# A helical minibinder against a DUF4178 domain-containing protein

## The starting design

The starting design is a 63-residue minibinder that lays two helices across its target, a DUF4178 domain-containing protein from Eubacteriales. All structures and binding effects here are computed and would need confirming by experiment.

Target sequence: MKYTGKWIFYSVGVMGENGELTYMSADEYINSPMMYIDETDEEAVADEIKERKQLTGSCVEVCEDGKLYVLMPVPEDITQEMIDEAVDAGEIIMRGDMFCERPMAWEERDGKLWFDTGIEGEAYGETADTWACATDEEGFFTFMTTRYVKEDK

Starting binder sequence: MTEVHKYWVGKDDRMMRKLEMMIEDLEEAYANGDGDPDQDQDVIEFVEFSYKYVEQKKNRLLS

Predicted structure:
Amino acid sequence: MKYTGKWIFYSVGVMGENGELTYMSADEYINSPMMYIDETDEEAVADEIKERKQLTGSCVEVCEDGKLYVLMPVPEDITQEMIDEAVDAGEIIMRGDMFCERPMAWEERDGKLWFDTGIEGEAYGETADTWACATDEEGFFTFMTTRYVKEDK
Amino acid sequence: MTEVHKYWVGKDDRMMRKLEMMIEDLEEAYANGDGDPDQDQDVIEFVEFSYKYVEQKKNRLLS
């Protein structure tokens, strides 16, 4: 189907010095300045680096069963025992070596991919109730300013 | 609460704080007569939606 498959990280929108969103590749983002982070706080810096690696390694899986997964790689300091406990508690789902909290619903509307964020309100692009249109004019899947492209098979 | 949940709550707290600081910066600029809220509308919508999404996720983790 047109939208089903794996969508891989392409770029992330970051607020620039003039207040406008600037889209950065993985390398650009990982090496960019740490906004709103006290760079003398070693723990905060380590957390930021870890989170940037998770985001830039993320993907979206759009499944034929109507489920959509925003997947993150497991952080280096999370052990298999911690993962097993969280899965057993129903707190996370593993797909391959990546994880998410819960799937979202998706469907095609008027040739575009829509998904249920669970949040009412305005977001980037078209919205209706809790549903948002993920595809923009350039054909990206966009989630919270992160852009993904469909992986060619 | 599992260790993975504790990790996620901490991550969500840090994101919410960043989003709050972004709003504080915008509000300070406007109070000083700097900036134009009509031109910043896309950024404001991004921050408000992002905050609601993260807050909902955190509330789910804590319930």

Helix 1 begins at a hydrophobic patch, where binder V4 and W8 between them meet target I78, M82, I92 and F99. Further along, binder R14 and K18 form salt bridges with the target's acidic D47, E48 and E51. Helix 2 turns its aromatic F46, F49 and Y53 toward the target loops around I119 and M144.

## D13S

The D13S variant is predicted to bind about as strongly as the starting design. Neither aspartate nor serine at this helix 1 position holds a steady contact with the target, which probably explains why the charge is dispensable. The swap is not kept.

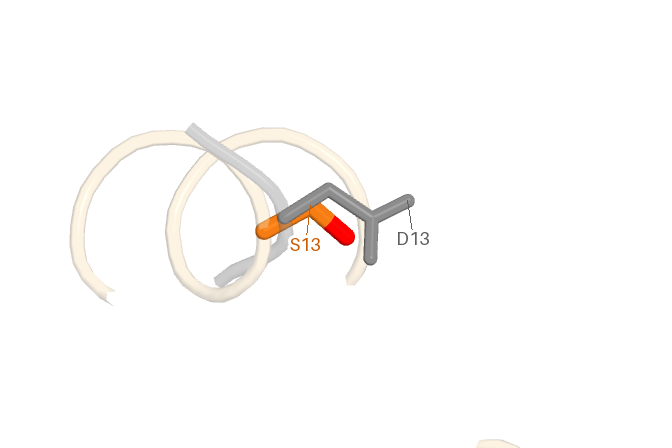
Binder D13S, with no target residue near enough to draw; close-ups show the old side chain in gray, the new one in orange and target residues in blue. Each close-up shows one of several predicted models, with close polar atoms joined by dashes; the text follows the consensus of the predictions, so the two can differ.

## M21W

The computed outcome of M21W is no real change in binding. On helix 1, tryptophan rests against target Y36 just as methionine does, and elsewhere binder F49 picks up target Y124. The larger ring finds no new partner, and the starting design stays.

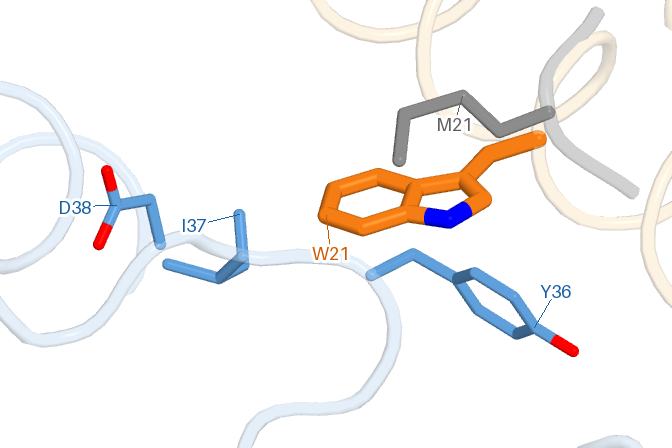
Binder M21W beside target Y36, I37 and D38.

## T2I+R60K

Between the starting design and the T2I+R60K variant, the better predicted binder is the starting design. There, binder T2 in the N-terminal loop hydrogen-bonds to target E91, and R60 on helix 2 forms a salt bridge with target E101.

The variant cannot be placed reliably on the target, so its contacts are unknown. Isoleucine lacks threonine's hydroxyl and lysine has less reach than arginine, so either swap could be responsible. Both are dropped.

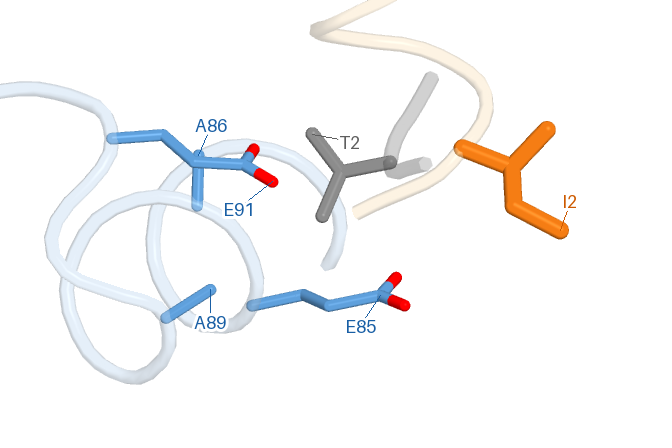
Binder T2I, with the variant laid onto the earlier design's pose, near target E85, A86, A89 and E91.

## Q56K

With Q56K, the binder is expected to bind about as strongly as the starting design. Glutamine on helix 2 lies against target I119. Lysine keeps that contact and adds a hydrogen bond to the backbone of target G118. An exposed hydrogen bond competes with water, which may be why it earns so little. Q56 stays.

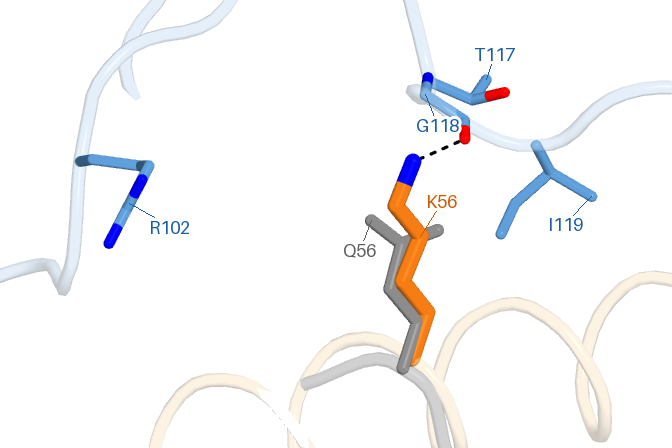
Binder Q56K with target R102, T117, G118 and I119.

## E3Y+K18V

Under E3Y+K18V, predicted affinity moves downward. Both swaps lie on helix 1. Tyrosine keeps the glutamate's contact with target M82 and adds I78. Valine touches target Y36 but gives up the lysine's contact with I37 and its salt bridge to E48. That lost charge pair is a plausible cause, although the swaps are not tested apart. Neither is kept.

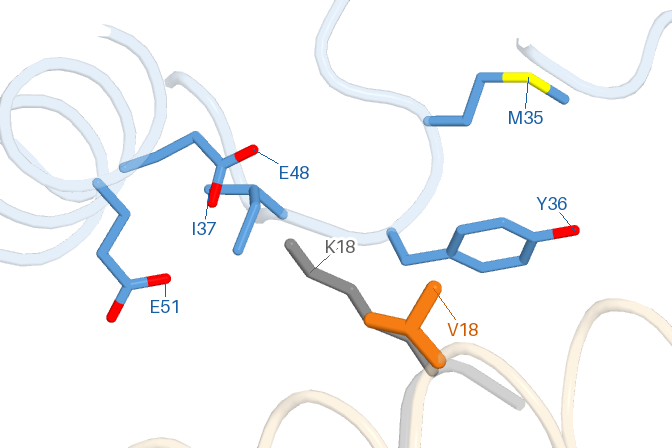
Binder K18V among target M35, Y36, I37, E48 and E51.

## Y7M+S50W

With the starting design as the baseline, Y7M+S50W raises predicted affinity. On helix 1, Y7 lies against target K50, Q54 and P75 and hydrogen-bonds to Q54. Methionine trades the polar partners for a wholly nonpolar set, target P75, I78 and F99. On helix 2, S50 only grazes target M144, whereas tryptophan settles against M144 and T145.

Nearby, binder V47 gains target M15, binder F49 gains target M144, and binder Q56 hydrogen-bonds to the backbone of target T117, while binder Y53 loses target I119. Fuller hydrophobic burial probably explains the gain, but the credit belongs to the pair. This variant becomes the best design so far.

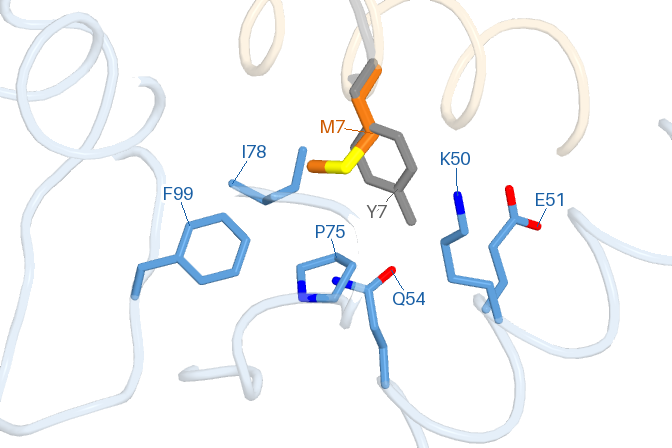
Binder Y7M with target K50, E51, Q54, P75, I78 and F99.

## K11H

In modelled binding, the K11H variant roughly matches the best design so far. Lysine on helix 1 lies against target E51. Histidine does too and adds a hydrogen bond to it, while binder F49 gains target Y124. A different polar side chain seems to serve equally well, and K11 stays.

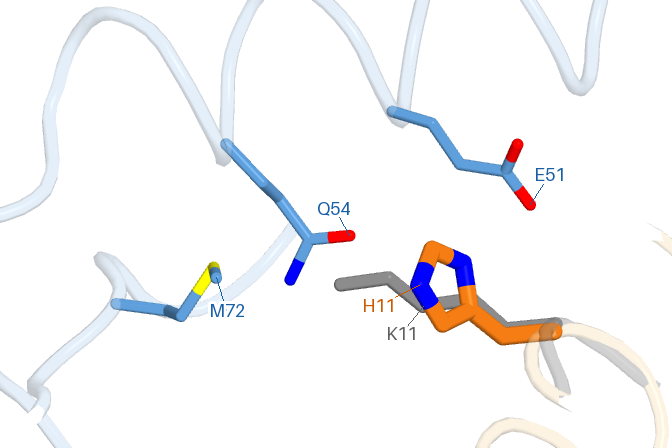
Binder K11H near target E51, Q54 and M72.

## Q39A+Y53F

Q39A+Y53F brings no real change in predicted binding. On helix 2, alanine loses only the glutamine's faint touch on target E20. Phenylalanine keeps the tyrosine's contacts with target T117, F143 and M144 and adds M104, while binder W8 gains target M72. The ring at position 53 appears to matter more than its hydroxyl. Neither swap is carried forward.

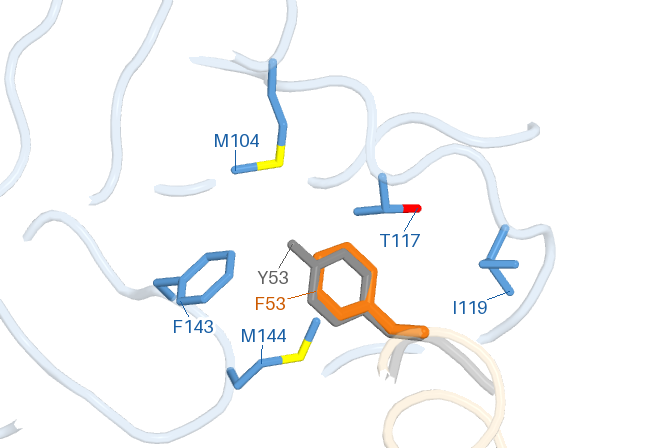
Binder Y53F among target M104, T117, I119, F143 and M144.

## H5R+D40L

Of the best design so far and the H5R+D40L variant, the variant is predicted to bind better. On helix 1, H5 hydrogen-bonds to target E91, and arginine turns this into a salt bridge. On helix 2, D40 has no steady partner, whereas leucine rests against target N18. Binder W8 also gains target M72.

Both swaps make the binder less negative, which may suit this acidic target, but their separate shares are unknown. Both join the best design so far.

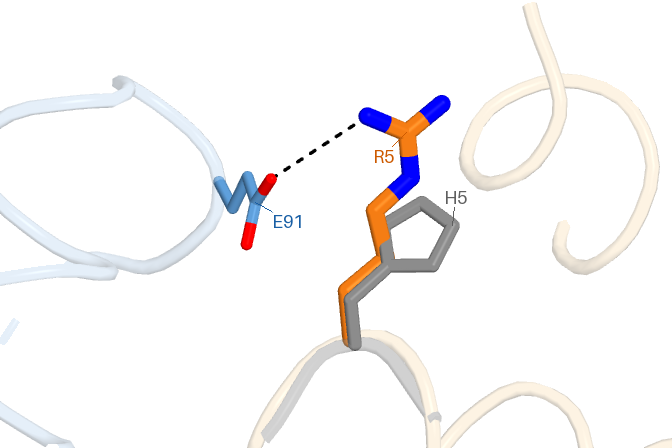
Binder H5R beside target E91.

## W8L

With W8L, the binder is computed to bind more strongly than the best design so far. Tryptophan on helix 1 contacts target M72, I92, F99, C100 and E101, while leucine keeps only F99 and E101. Target E101 also changes its salt-bridge partner from binder R60 to K57, and now lies near the like charge of binder D12.

These contacts do not readily explain the gain, though a smaller side chain may let the helices seat more comfortably. L8 is carried forward.

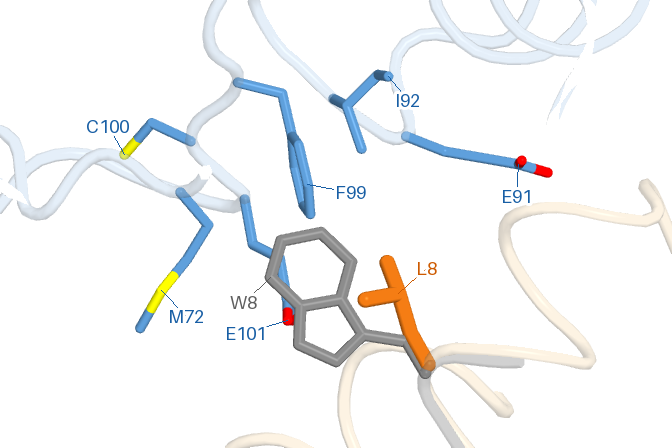
Binder W8L with target M72, E91, I92, F99, C100 and E101.

## F46W+K57G

Under F46W+K57G, modelled affinity falls. On helix 2, tryptophan keeps the phenylalanine's contacts with target M15 and T145 but exchanges A123 and M144 for Y124. Glycine loses the lysine's salt bridge to target E101 and merely brushes R102. Binder W50 loses target T145, although binder Y53 and Q56 gain target I119 and R102, respectively.

The lost salt bridge, glycine's tendency to destabilize helices and the rearranged aromatic packing could each contribute. Both swaps are dropped.

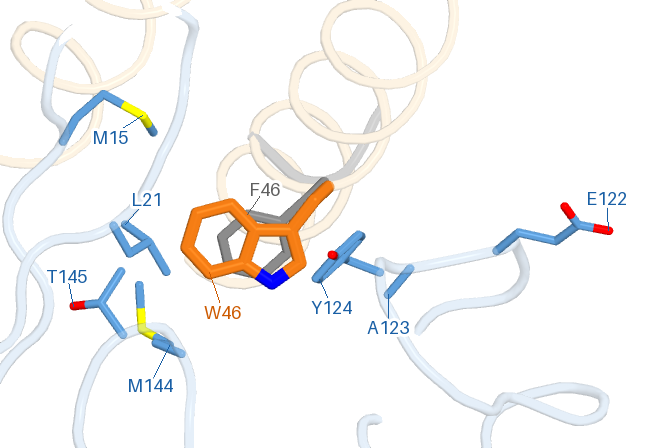
Binder F46W among target M15, L21, E122, A123, Y124, M144 and T145.

## E3R+E45Q

Relative to the best design so far, E3R+E45Q keeps predicted affinity near baseline. Arginine on helix 1 touches target M82 as glutamate does. On helix 2, glutamine removes a negative charge near target E122 but makes no steady contact, and binder L61 gains target E101. Making the binder less negative is apparently not enough in itself, and the pair is not kept.

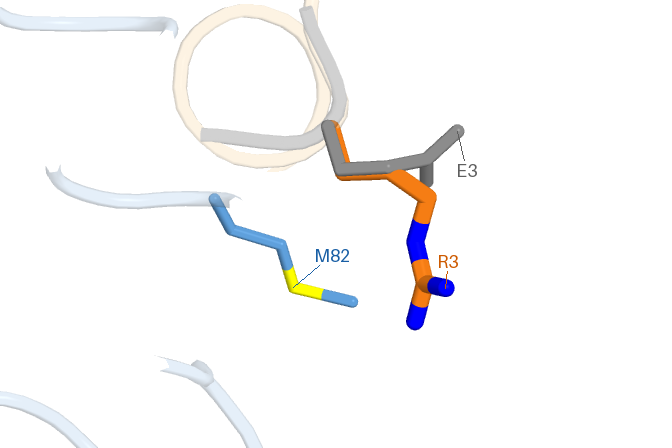
Binder E3R beside target M82.

## K11Q

The K11Q variant is expected to bind about as well as the best design so far. Here lysine and glutamine both lie against target E51 and hydrogen-bond to Q54. Several helix 2 contacts shift without net effect. As with histidine, the position seems not to need a positive charge. K11 remains.

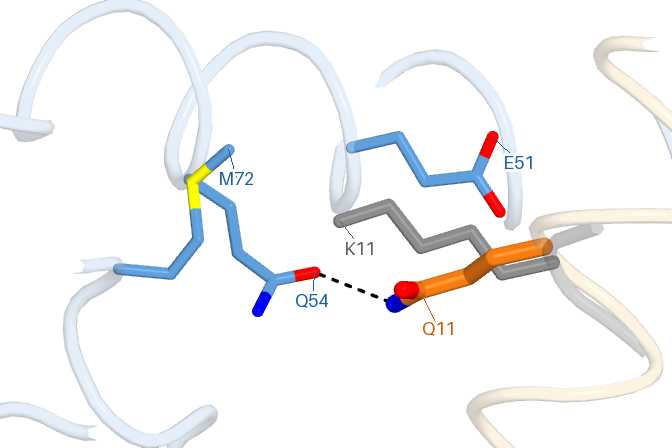
Binder K11Q near target E51, Q54 and M72.

## L8P+Q56V

The predicted outcome of L8P+Q56V is a large loss of binding. Proline keeps the leucine's contact with target F99 but exchanges E101 for Q54 and P75. Valine stays against target I119 but loses the glutamine's hydrogen bond to the T117 backbone. Binder T2 lets go of target E85 and E91, and binder R5 gains target D77 and M82.

Proline lacks the backbone NH needed for helical hydrogen bonding, so a distorted helix 1 is a likely cause, though Q56V may contribute. Neither swap is kept.

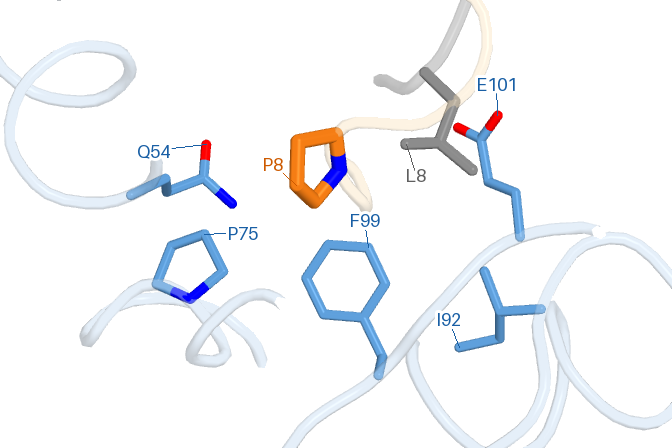
Binder L8P with target Q54, P75, I92, F99 and E101.

## V43M

Between the best design so far and the V43M variant, the predictions favor neither. Valine on helix 2 contacts target M15 and G19, and methionine contacts G19 and L21. Among other shifts, target M15 leaves binder F46 and V47 for binder M22 and L26. The packing appears to be redistributed without benefit, and V43 stays.

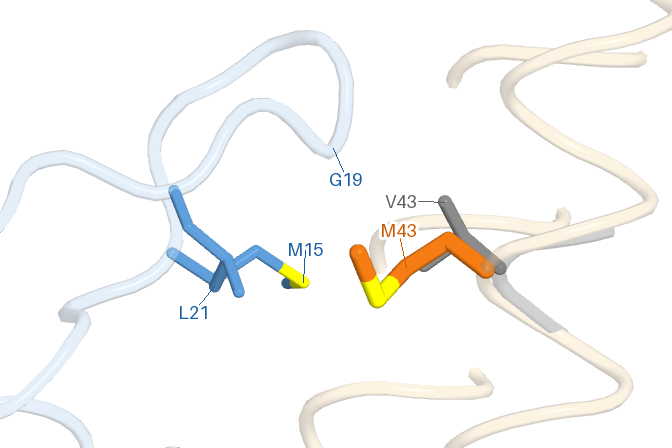
Binder V43M with target M15, G19 and L21.

## V47L

With V47L, the binder is modelled to bind about as strongly as the best design so far. Valine on helix 2 rests against target M15, which leucine only skims. Binder V43 and F46 also lose that methionine, but binder M22 and L26 take it up, perhaps compensating. The swap is not kept.

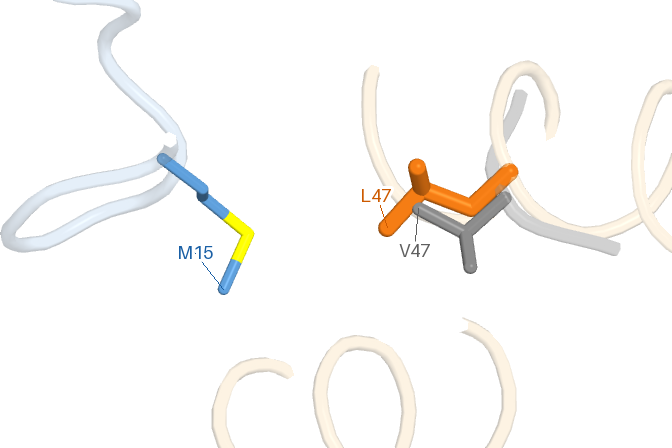
Binder V47L beside target M15.

## The best design overall

The best design carries H5R+Y7M+W8L+D40L+S50W. It is predicted to bind far better than the starting design, and its interface is modelled with confidence.

Final binder sequence: MTEVRKMLVGKDDRMMRKLEMMIEDLEEAYANGDGDPDQLQDVIEFVEFWYKYVEQKKNRLLS

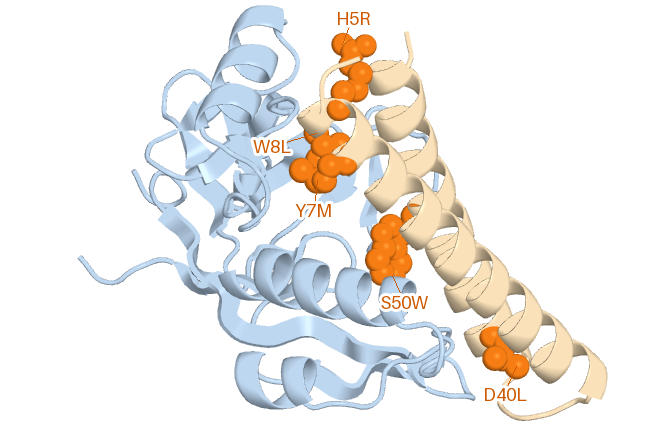
The whole final complex, with the target in pale blue, the binder in pale orange and side chains that differ from the start as orange spheres.

## What this target wants from a binder

At the start of helix 1, the predictions favor moderately sized hydrophobic side chains: binder V4, M7 and L8 cover target P75, I78, I92 and F99. Leucine over tryptophan at position 8 is the only gain traced to a single swap. Positive charges are favored where they meet a carboxylate, as binder R5 does with target E91, binder R14 with target D47 and E51, binder K18 with target E48, and binder K57 with target E101.

On helix 2, the favored design presents an aromatic face of F46, F49, W50 and Y53 to the target surface around I119 and F143 to T145. Its aliphatic L40, V43 and V47 cover target M15, N18 and G19.

Binder positions 11, 13, 21, 43 and 47 tolerate the swaps tried, and position 56 accepts lysine, all without predicted gain. The predictions argue against proline or glycine within the helices and against disturbing the polar contacts of binder T2, K18 and K57, although each warning rests on paired swaps. Extra bulk or positive charge alone brings no dependable predicted benefit.